The binder covered a mostly helical surface of an actinomycete MarR family transcriptional regulator, where exposed leucine, alanine and proline side chains lay among arginines and acidic residues. The structures and outcomes described here were all computed, and none was measured.

Target sequence: MTDEPAHRDDDGDDDRDHDAYSCARAWVALSTAHALVTDRLSAALTESCGLSMNDFEVLLRLNRVAPPGLRLGDLQPAVRLSQPSLSRMIARLAYRGLVRRERDPDDGRSVLISITEAGAAQLRRAAPVHADTLREVLLDRLTPAEHDSLAAVLDRVAGISPVGPPETRSDQI

Starting minibinder, 69 residues: HIKEALKEILKPFEGFVEALKENPDKSKSDELLIEFLKSEGIPVEMKTKYEQSYIIDLVRVYAEAYEEM

A model of the two together, with the target as the first chain:
Amino acid sequence: MTDEPAHRDDDGDDDRDHDAYSCARAWVALSTAHALVTDRLSAALTESCGLSMNDFEVLLRLNRVAPPGLRLGDLQPAVRLSQPSLSRMIARLAYRGLVRRERDPDDGRSVLISITEAGAAQLRRAAPVHADTLREVLLDRLTPAEHDSLAAVLDRVAGISPVGPPETRSDQI
Amino acid sequence: HIKEALKEILKPFEGFVEALKENPDKSKSDELLIEFLKSEGIPVEMKTKYEQSYIIDLVRVYAEAYEEM
């Protein structure tokens, strides 16, 4: 749909047409890889530990904080779910004894969510499966330089600037 | 198999893993990881809470799981 028929009067448009083709290829590769890797991680976690990928990510965030935990809105950036979907997931995790929900005594409109000991143990059981799947789909398929390049270009796509200088420690001496 | 995968992924973080063994208090684990990353020349800033905390959380849980095995 967005080809460039209006630029046919200029030979310099060949470079822009090539860039548009390369962009489409990059998009397909990105979306395909993300879908396949996510499916492999979710399948492995479900089969081994009965956790979805989103369950794993929520438990991971809760594991870093002490009770009384986090509000639902604090968890929402950790997953890409609507607030009603996240609330239902929290309810399922609570039913399984992996998280605890408590009303904030100082704010009756807020619910605080914390990980239980069983939830932390389940997260620790899931972590090796997560790591092994990541090894299989990324570590074993790419060289170290390719991992670094992939992370760097995807950070640019996401609008994330590098936090520090890349391989320039010698420049700082 | 699975333990070896953890070992390979954790190899760059050996200093952090040792610090975790010495400080089991979870409230200090984030400070220890941040200090380790800074000592490796990887500055940690609060750009977005999701990206920074996700990496920290993964490495911490991987290390805890490895030590349990």
């Amino acid at each position: 749909m967005t080809d460039e028929p209006a630029h046919r009067d200029d030979d310099g448009d060949d470079d822009r047409d090539h860039d548009a083709y390369s962009c489409a290829r990059a998009w397909v590769a990105l979306s395909t890889a993300h879908a396949l890797v996510t499916d492999r991680l979710s399948a492995a976690l479900t089969e081994s530990c009965g956790l979805s990928m989103n369950d794993f990510e929520v438990l991971l965030r809760l594991n870093r904080v002490a009770p009384p935990g986090l509000r639902l809105g604090d968890l929402q950036p950790a997953v890409r779910l609507s607030q009603p979907s996240l609330s239902r997931m929290i309810a399922r995790l609570a039913y399984r004894g992996l998280v605890r929900r408590e009303r904030d005594p100082d704010d009756g409109r807020s619910v605080l969510i914390s990980i239980t000991e069983a939830g932390a143990a389940q997260l620790r059981r899931a972590a090796p499966v997560h790591a092994d799947t990541l090894r299989e789909v990324l570590l074993d398929r790419l060289t170290p330089a390719e991992h670094d390049s992939l992370a760097a270009v995807l950070d640019r796509v996401a609008g994330i600037s590098p936090v520090g200088p890349p391989e320039t420690r010698s420049d700082q001496i | 198999h699975i333990k070896e995968a953890l070992k390979e992924i954790l190899k760059p973080f050996e200093g952090f893993v040792e610090a975790l063994k010495e400080n089991p208090d979870k409230s200090k684990s984030d400070e220890l990881l941040i200090e380790f990353l800074k000592s490796e020349g990887i500055p940690v800033e609060m750009k977005t809470k999701y990206e920074q905390s996700y990496i920290i959380d993964l490495v911490r849980v991987y290390a805890e799981a490895y030590e349990e095995m």

The binder's helix 1 lay along the target from Pro128 to Leu139, while its helix 4 reached from target Leu60 and Arg64 across to Arg124 and His130. Each variant was compared with the parent, the best design up to that point, and its swaps were carried forward only if it ranked higher.

Ile2Leu + Tyr62Gln was predicted to be neutral. Leucine rested on target Pro128 and Asp132 as isoleucine had, whereas glutamine gave up the tyrosine's packing on target Ala127 and Ala131 and its hydrogen bond to His130. The contacts did not explain why these losses were tolerated.

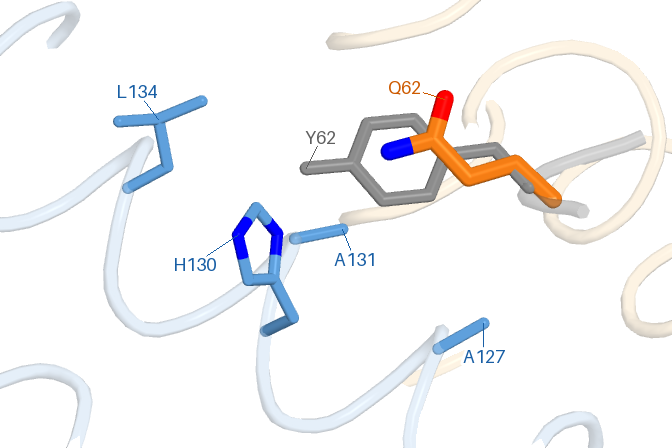
Tyr62Gln beside target Ala127, His130 and Ala131, with the old side chain gray, the new one orange and target residues blue. The close-ups each come from a single predicted structure, whose polar contacts are dashed; the text goes by what most predictions agree on, which may be fewer bonds.

Gly41Thr + Asp57Met left predicted affinity about the same. Methionine lay against target Leu60, Arg61 and Arg64 but could not keep the aspartate's salt bridges to the two arginines, so nonpolar contact may have stood in for charge pairing. The threonine, in a loop, found no lasting partner.

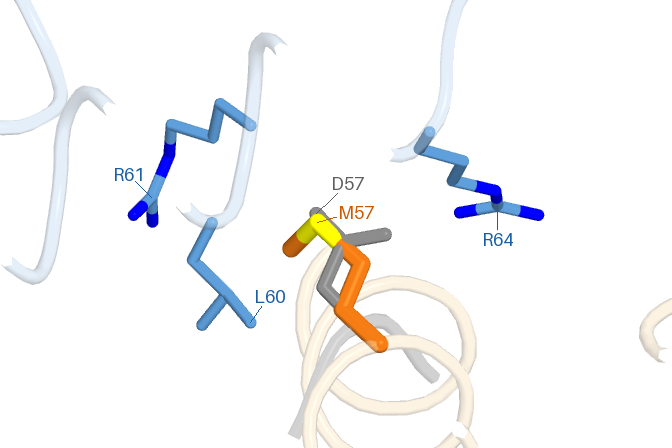
Asp57Met with target Leu60, Arg61 and Arg64.

With Ile2Gly, predicted affinity was much higher, and this variant became the parent. Glycine only grazed target Pro128 and Asp132, where isoleucine had packed. Meanwhile binder Ala5 gained contact with target Ala131, and binder Tyr62 formed a hydrogen bond to that residue's backbone. Removing a bulky side chain plausibly let the helices settle more closely.

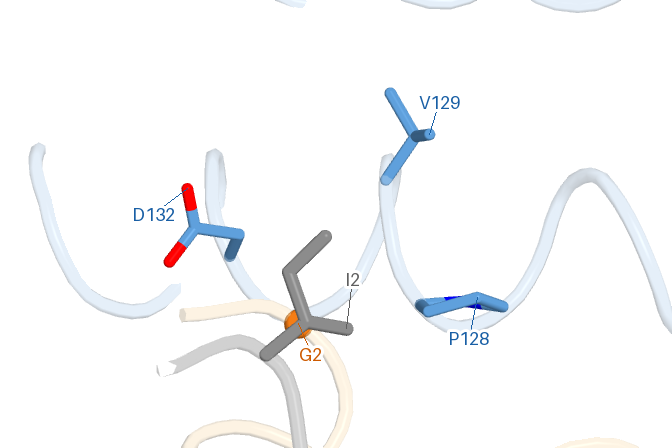
Ile2Gly with target Pro128, Val129 and Asp132.

Leu6Lys + Tyr54Phe was predicted to be deleterious. Leucine had covered target Ala127, Pro128 and Ala131, but lysine kept only Pro128; the binder shifted, and its Ala5 lost its packing. Phenylalanine retained the tyrosine's contacts with target Glu57 and Leu60 and added Arg61. A charge on a nonpolar patch seemed the likelier cause, though neither swap was tested alone.

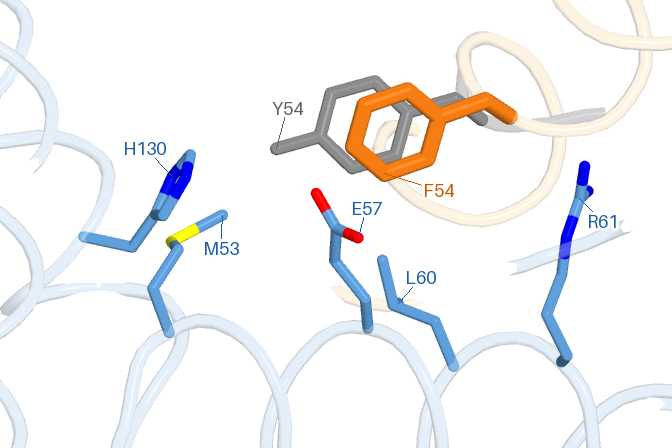
Tyr54Phe with target Glu57, Leu60 and Arg61.

Lys26Gln made little difference to predicted affinity. The lysine had hydrogen-bonded to the backbone of target Asn63 and leaned on Arg64, while glutamine held on to neither, suggesting that those contacts were dispensable.

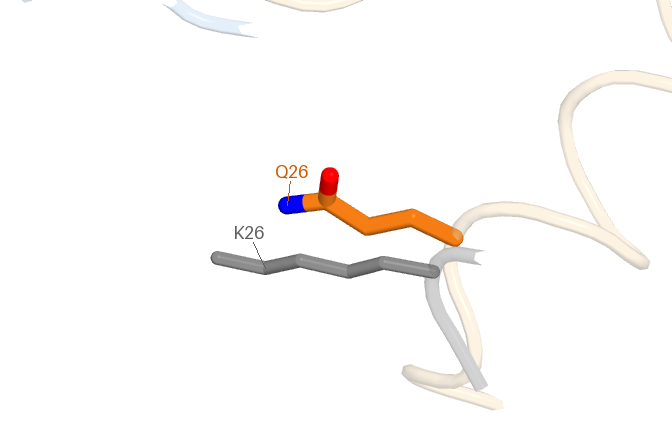
Lys26Gln, with the old binder overlaid on the new pose and no target residue near enough to draw.

Predicted affinity was lower for Glu64Arg + Ala65Gly. The new arginine still lay against target Arg124, but now placed like charges together, and glycine lost the alanine's packing on that same residue. Repulsion, lost contact or glycine's tendency to loosen a helix could each have contributed.

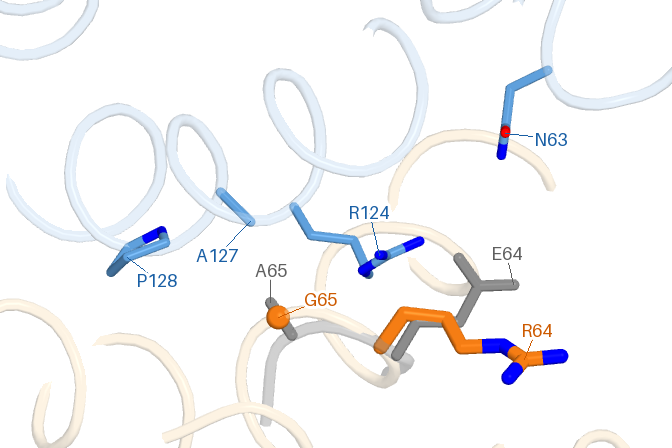
Glu64Arg + Ala65Gly with target Arg124, Ala127 and Pro128.

Glu45Asp + Leu58Tyr came out neutral in the predictions. Tyrosine kept the leucine's contacts with target Phe56 and His130, reached Leu60 and hydrogen-bonded to Glu57, while the acidic loop residue traded target Pro162 for Val163. Losses elsewhere, including the bond from binder Tyr62 to target Ala131, may have offset the gains.

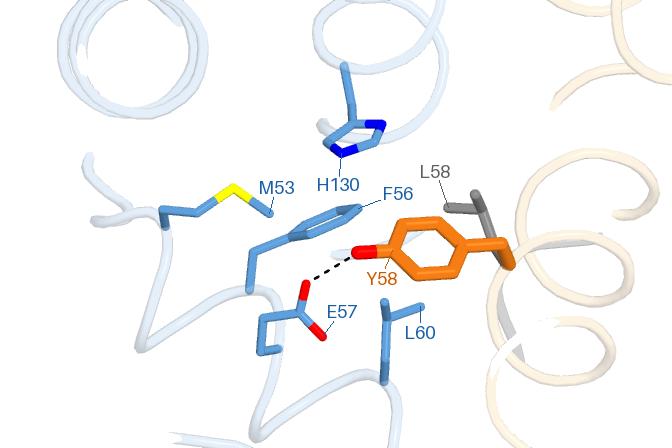
Leu58Tyr with target Phe56, Glu57, Leu60 and His130.

Ile9Phe + Lys47Phe was predicted to be beneficial, and both swaps entered the parent. At binder position 9, isoleucine had reached only target Ala131, whereas the ring also spread over Leu134, Arg135 and Leu139. Neither residue at binder position 47 made persistent contact in this comparison, so broader hydrophobic burial at position 9 was the likelier explanation.

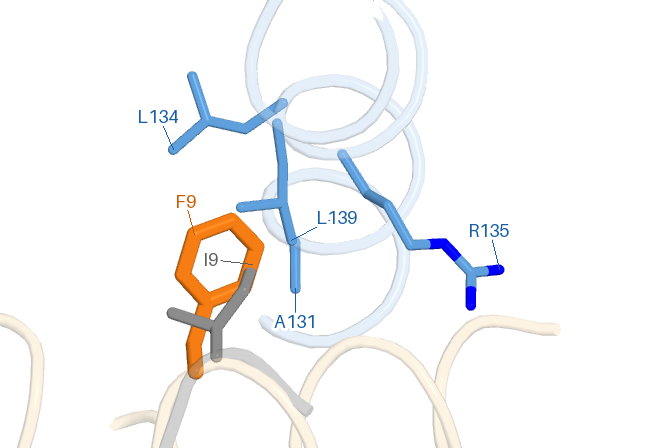
Ile9Phe with target Ala131, Leu134, Arg135 and Leu139.

After Glu4Asp, predicted affinity was essentially unchanged. Both acids merely brushed target Arg135, so shortening the side chain probably had little to disturb.

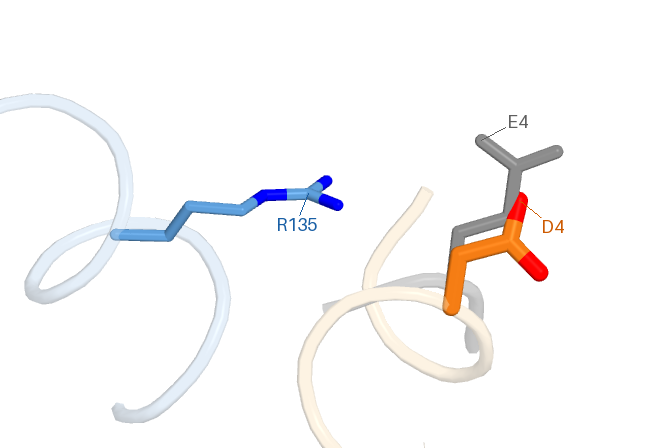
Glu4Asp with target Arg135.

Phe9Gln gave lower predicted affinity. Glutamine touched target Ala131 and hydrogen-bonded to its backbone, but abandoned Leu134, Arg135 and Leu139. This single swap supported the ring's importance: a polar bond apparently could not replace coverage of a largely nonpolar patch.

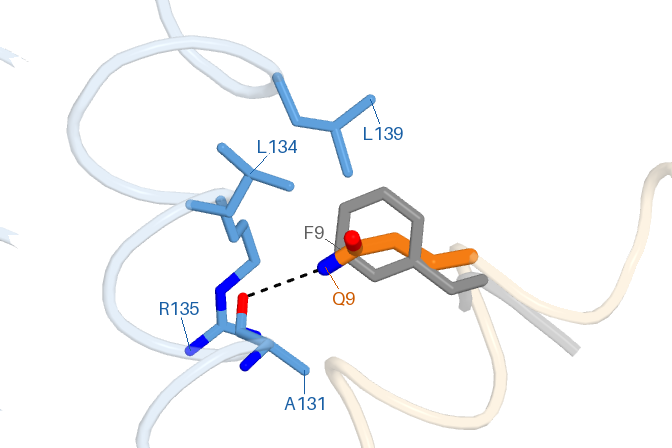
Phe9Gln with target Ala131, Leu134, Arg135 and Leu139.

The pair Gly2Asp + Lys26Asp was predicted to be neutral. Binder Asp26 exchanged the lysine's hydrogen bond to target Asn63 for a salt bridge with Arg64. Binder Asp2, like glycine, hardly met target Pro128, consistent with the idea that this position did best when it stayed out of the way.

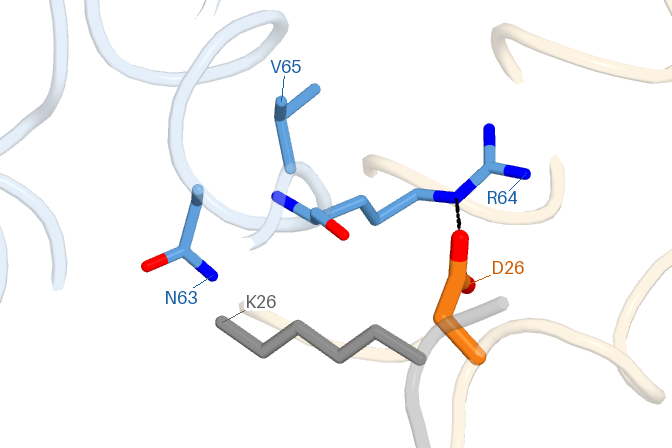
Lys26Asp with target Asn63, Arg64 and Val65.

Predicted affinity held steady with Ser53Phe. The serine's hydrogen bond to target Arg64 gave way to a ring lying against that residue. Arginine can accommodate either kind of partner, and the trade appeared even.

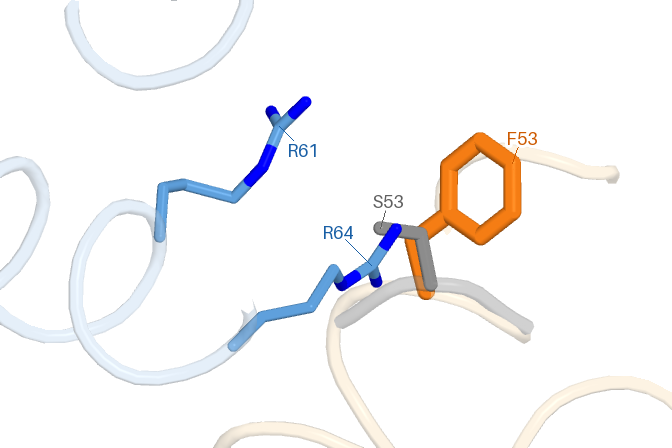
Ser53Phe with target Arg61 and Arg64.

Glu4Asp + Leu6Tyr was predicted to be strongly deleterious. Since Glu4Asp alone had been neutral in the same parent, the tyrosine was the probable cause. It kept target Pro128 but lost Ala127 and Ala131, and binder Phe9 came away from target Ala131 and Arg135. Like lysine earlier, tyrosine seemed too long and polar for a spot that suited leucine.

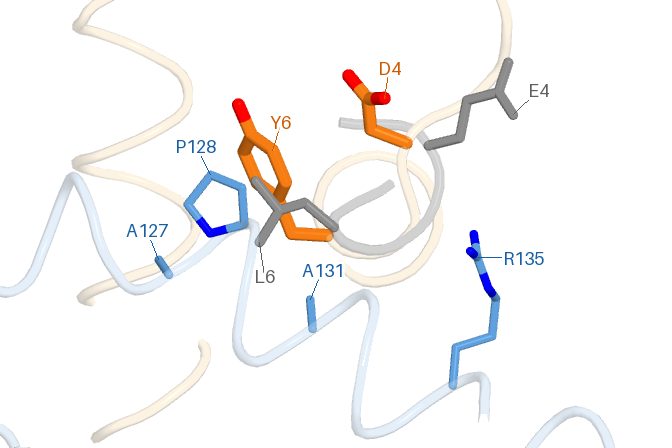
Glu4Asp + Leu6Tyr with target Ala127, Pro128, Ala131 and Arg135.

For Ala65Glu + Glu68Trp, predicted affinity was lower. Binder Glu65 added packing on target Ala127 and Pro128, but tryptophan forfeited the salt bridge from binder Glu68 to target Arg124 and found no stable contact. The lost charge pair may have mattered, though crowding at binder position 65 could not be excluded.

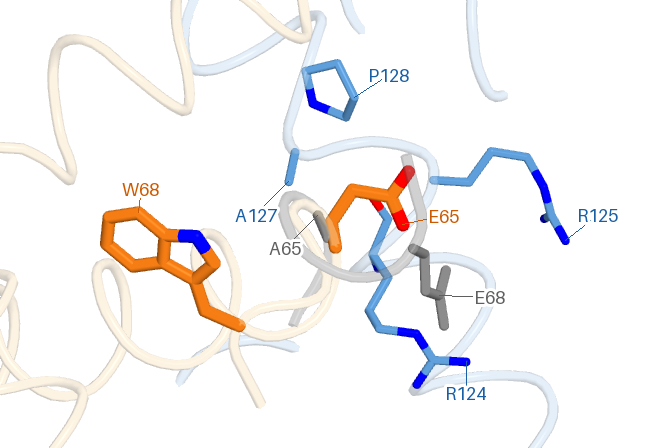
Ala65Glu + Glu68Trp with target Arg124, Ala127 and Pro128.

Tyr50Arg + Ile56Ala had higher predicted affinity and became the parent. The tyrosine had only skimmed target Arg61, and the arginine similarly skimmed Pro77. Alanine came just within reach of target Arg64, where isoleucine had made no regular contact. Elsewhere, binder Lys26 gained a hydrogen bond to target Asn63 and binder Ser53 lost one to target Arg64. These small changes did not explain the improvement or single out either swap.

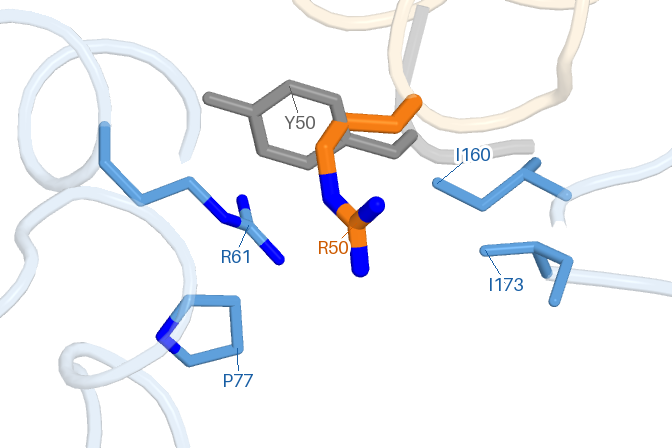
Tyr50Arg with target Arg61, Pro77, Ile160 and Ile173.

Arg50Thr was predicted to be neutral. Threonine lost the arginine's faint contact with target Pro77, suggesting that the preceding gain did not require arginine itself.

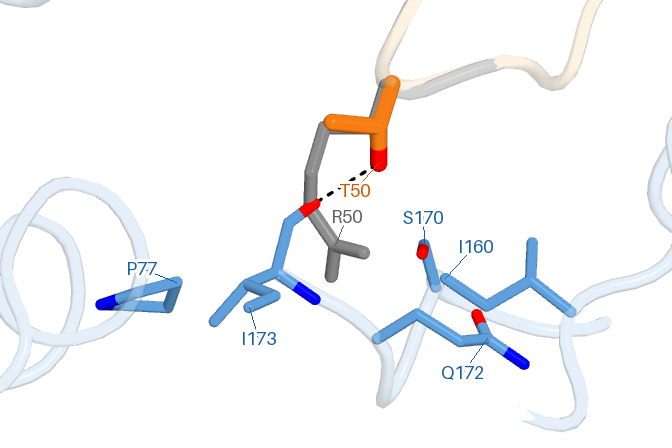
Arg50Thr with target Pro77, Ile160 and Ile173.

The best design overall carried Ile2Gly + Ile9Phe + Lys47Phe + Tyr50Arg + Ile56Ala. Its predicted affinity was much higher than that of the start, and its interface was modelled with confidence.

Final sequence: HGKEALKEFLKPFEGFVEALKENPDKSKSDELLIEFLKSEGIPVEMFTKREQSYIADLVRVYAEAYEEM

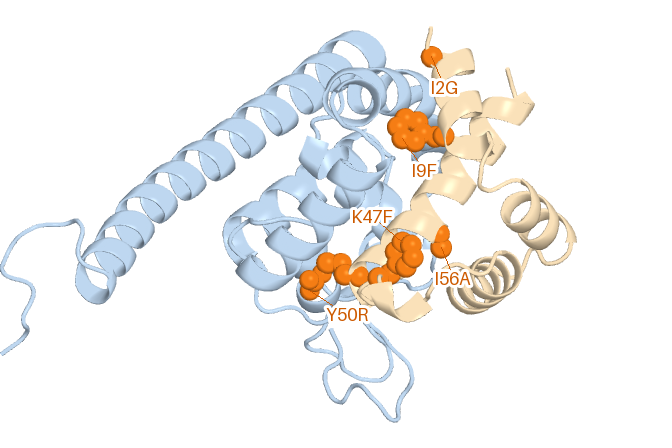
The whole final complex, with the target pale blue, the binder pale orange and side chains that differ from the start as orange spheres.

On binder helix 1, the predictions favored a close nonpolar fit around target Ala131: an unobtrusive residue such as glycine at position 2, leucine at 6, and phenylalanine at 9 to reach target Leu134 and Leu139. On helix 4, binder Tyr54, Leu58, Val61 and Tyr62 covered the surface around target Leu60 and His130, with some latitude at binder positions 58 and 62. Facing target Arg124, paired swaps suggested keeping acids at binder positions 64 and 68 and alanine at 65. Individual polar contacts from binder positions 26, 53 and 57 near target Arg64 appeared replaceable. The predictions argued against a bulky hydrophobic residue at binder position 2, a charged or aromatic one at 6, a polar one at 9, and disturbing the acidic group of residues beside target Arg124.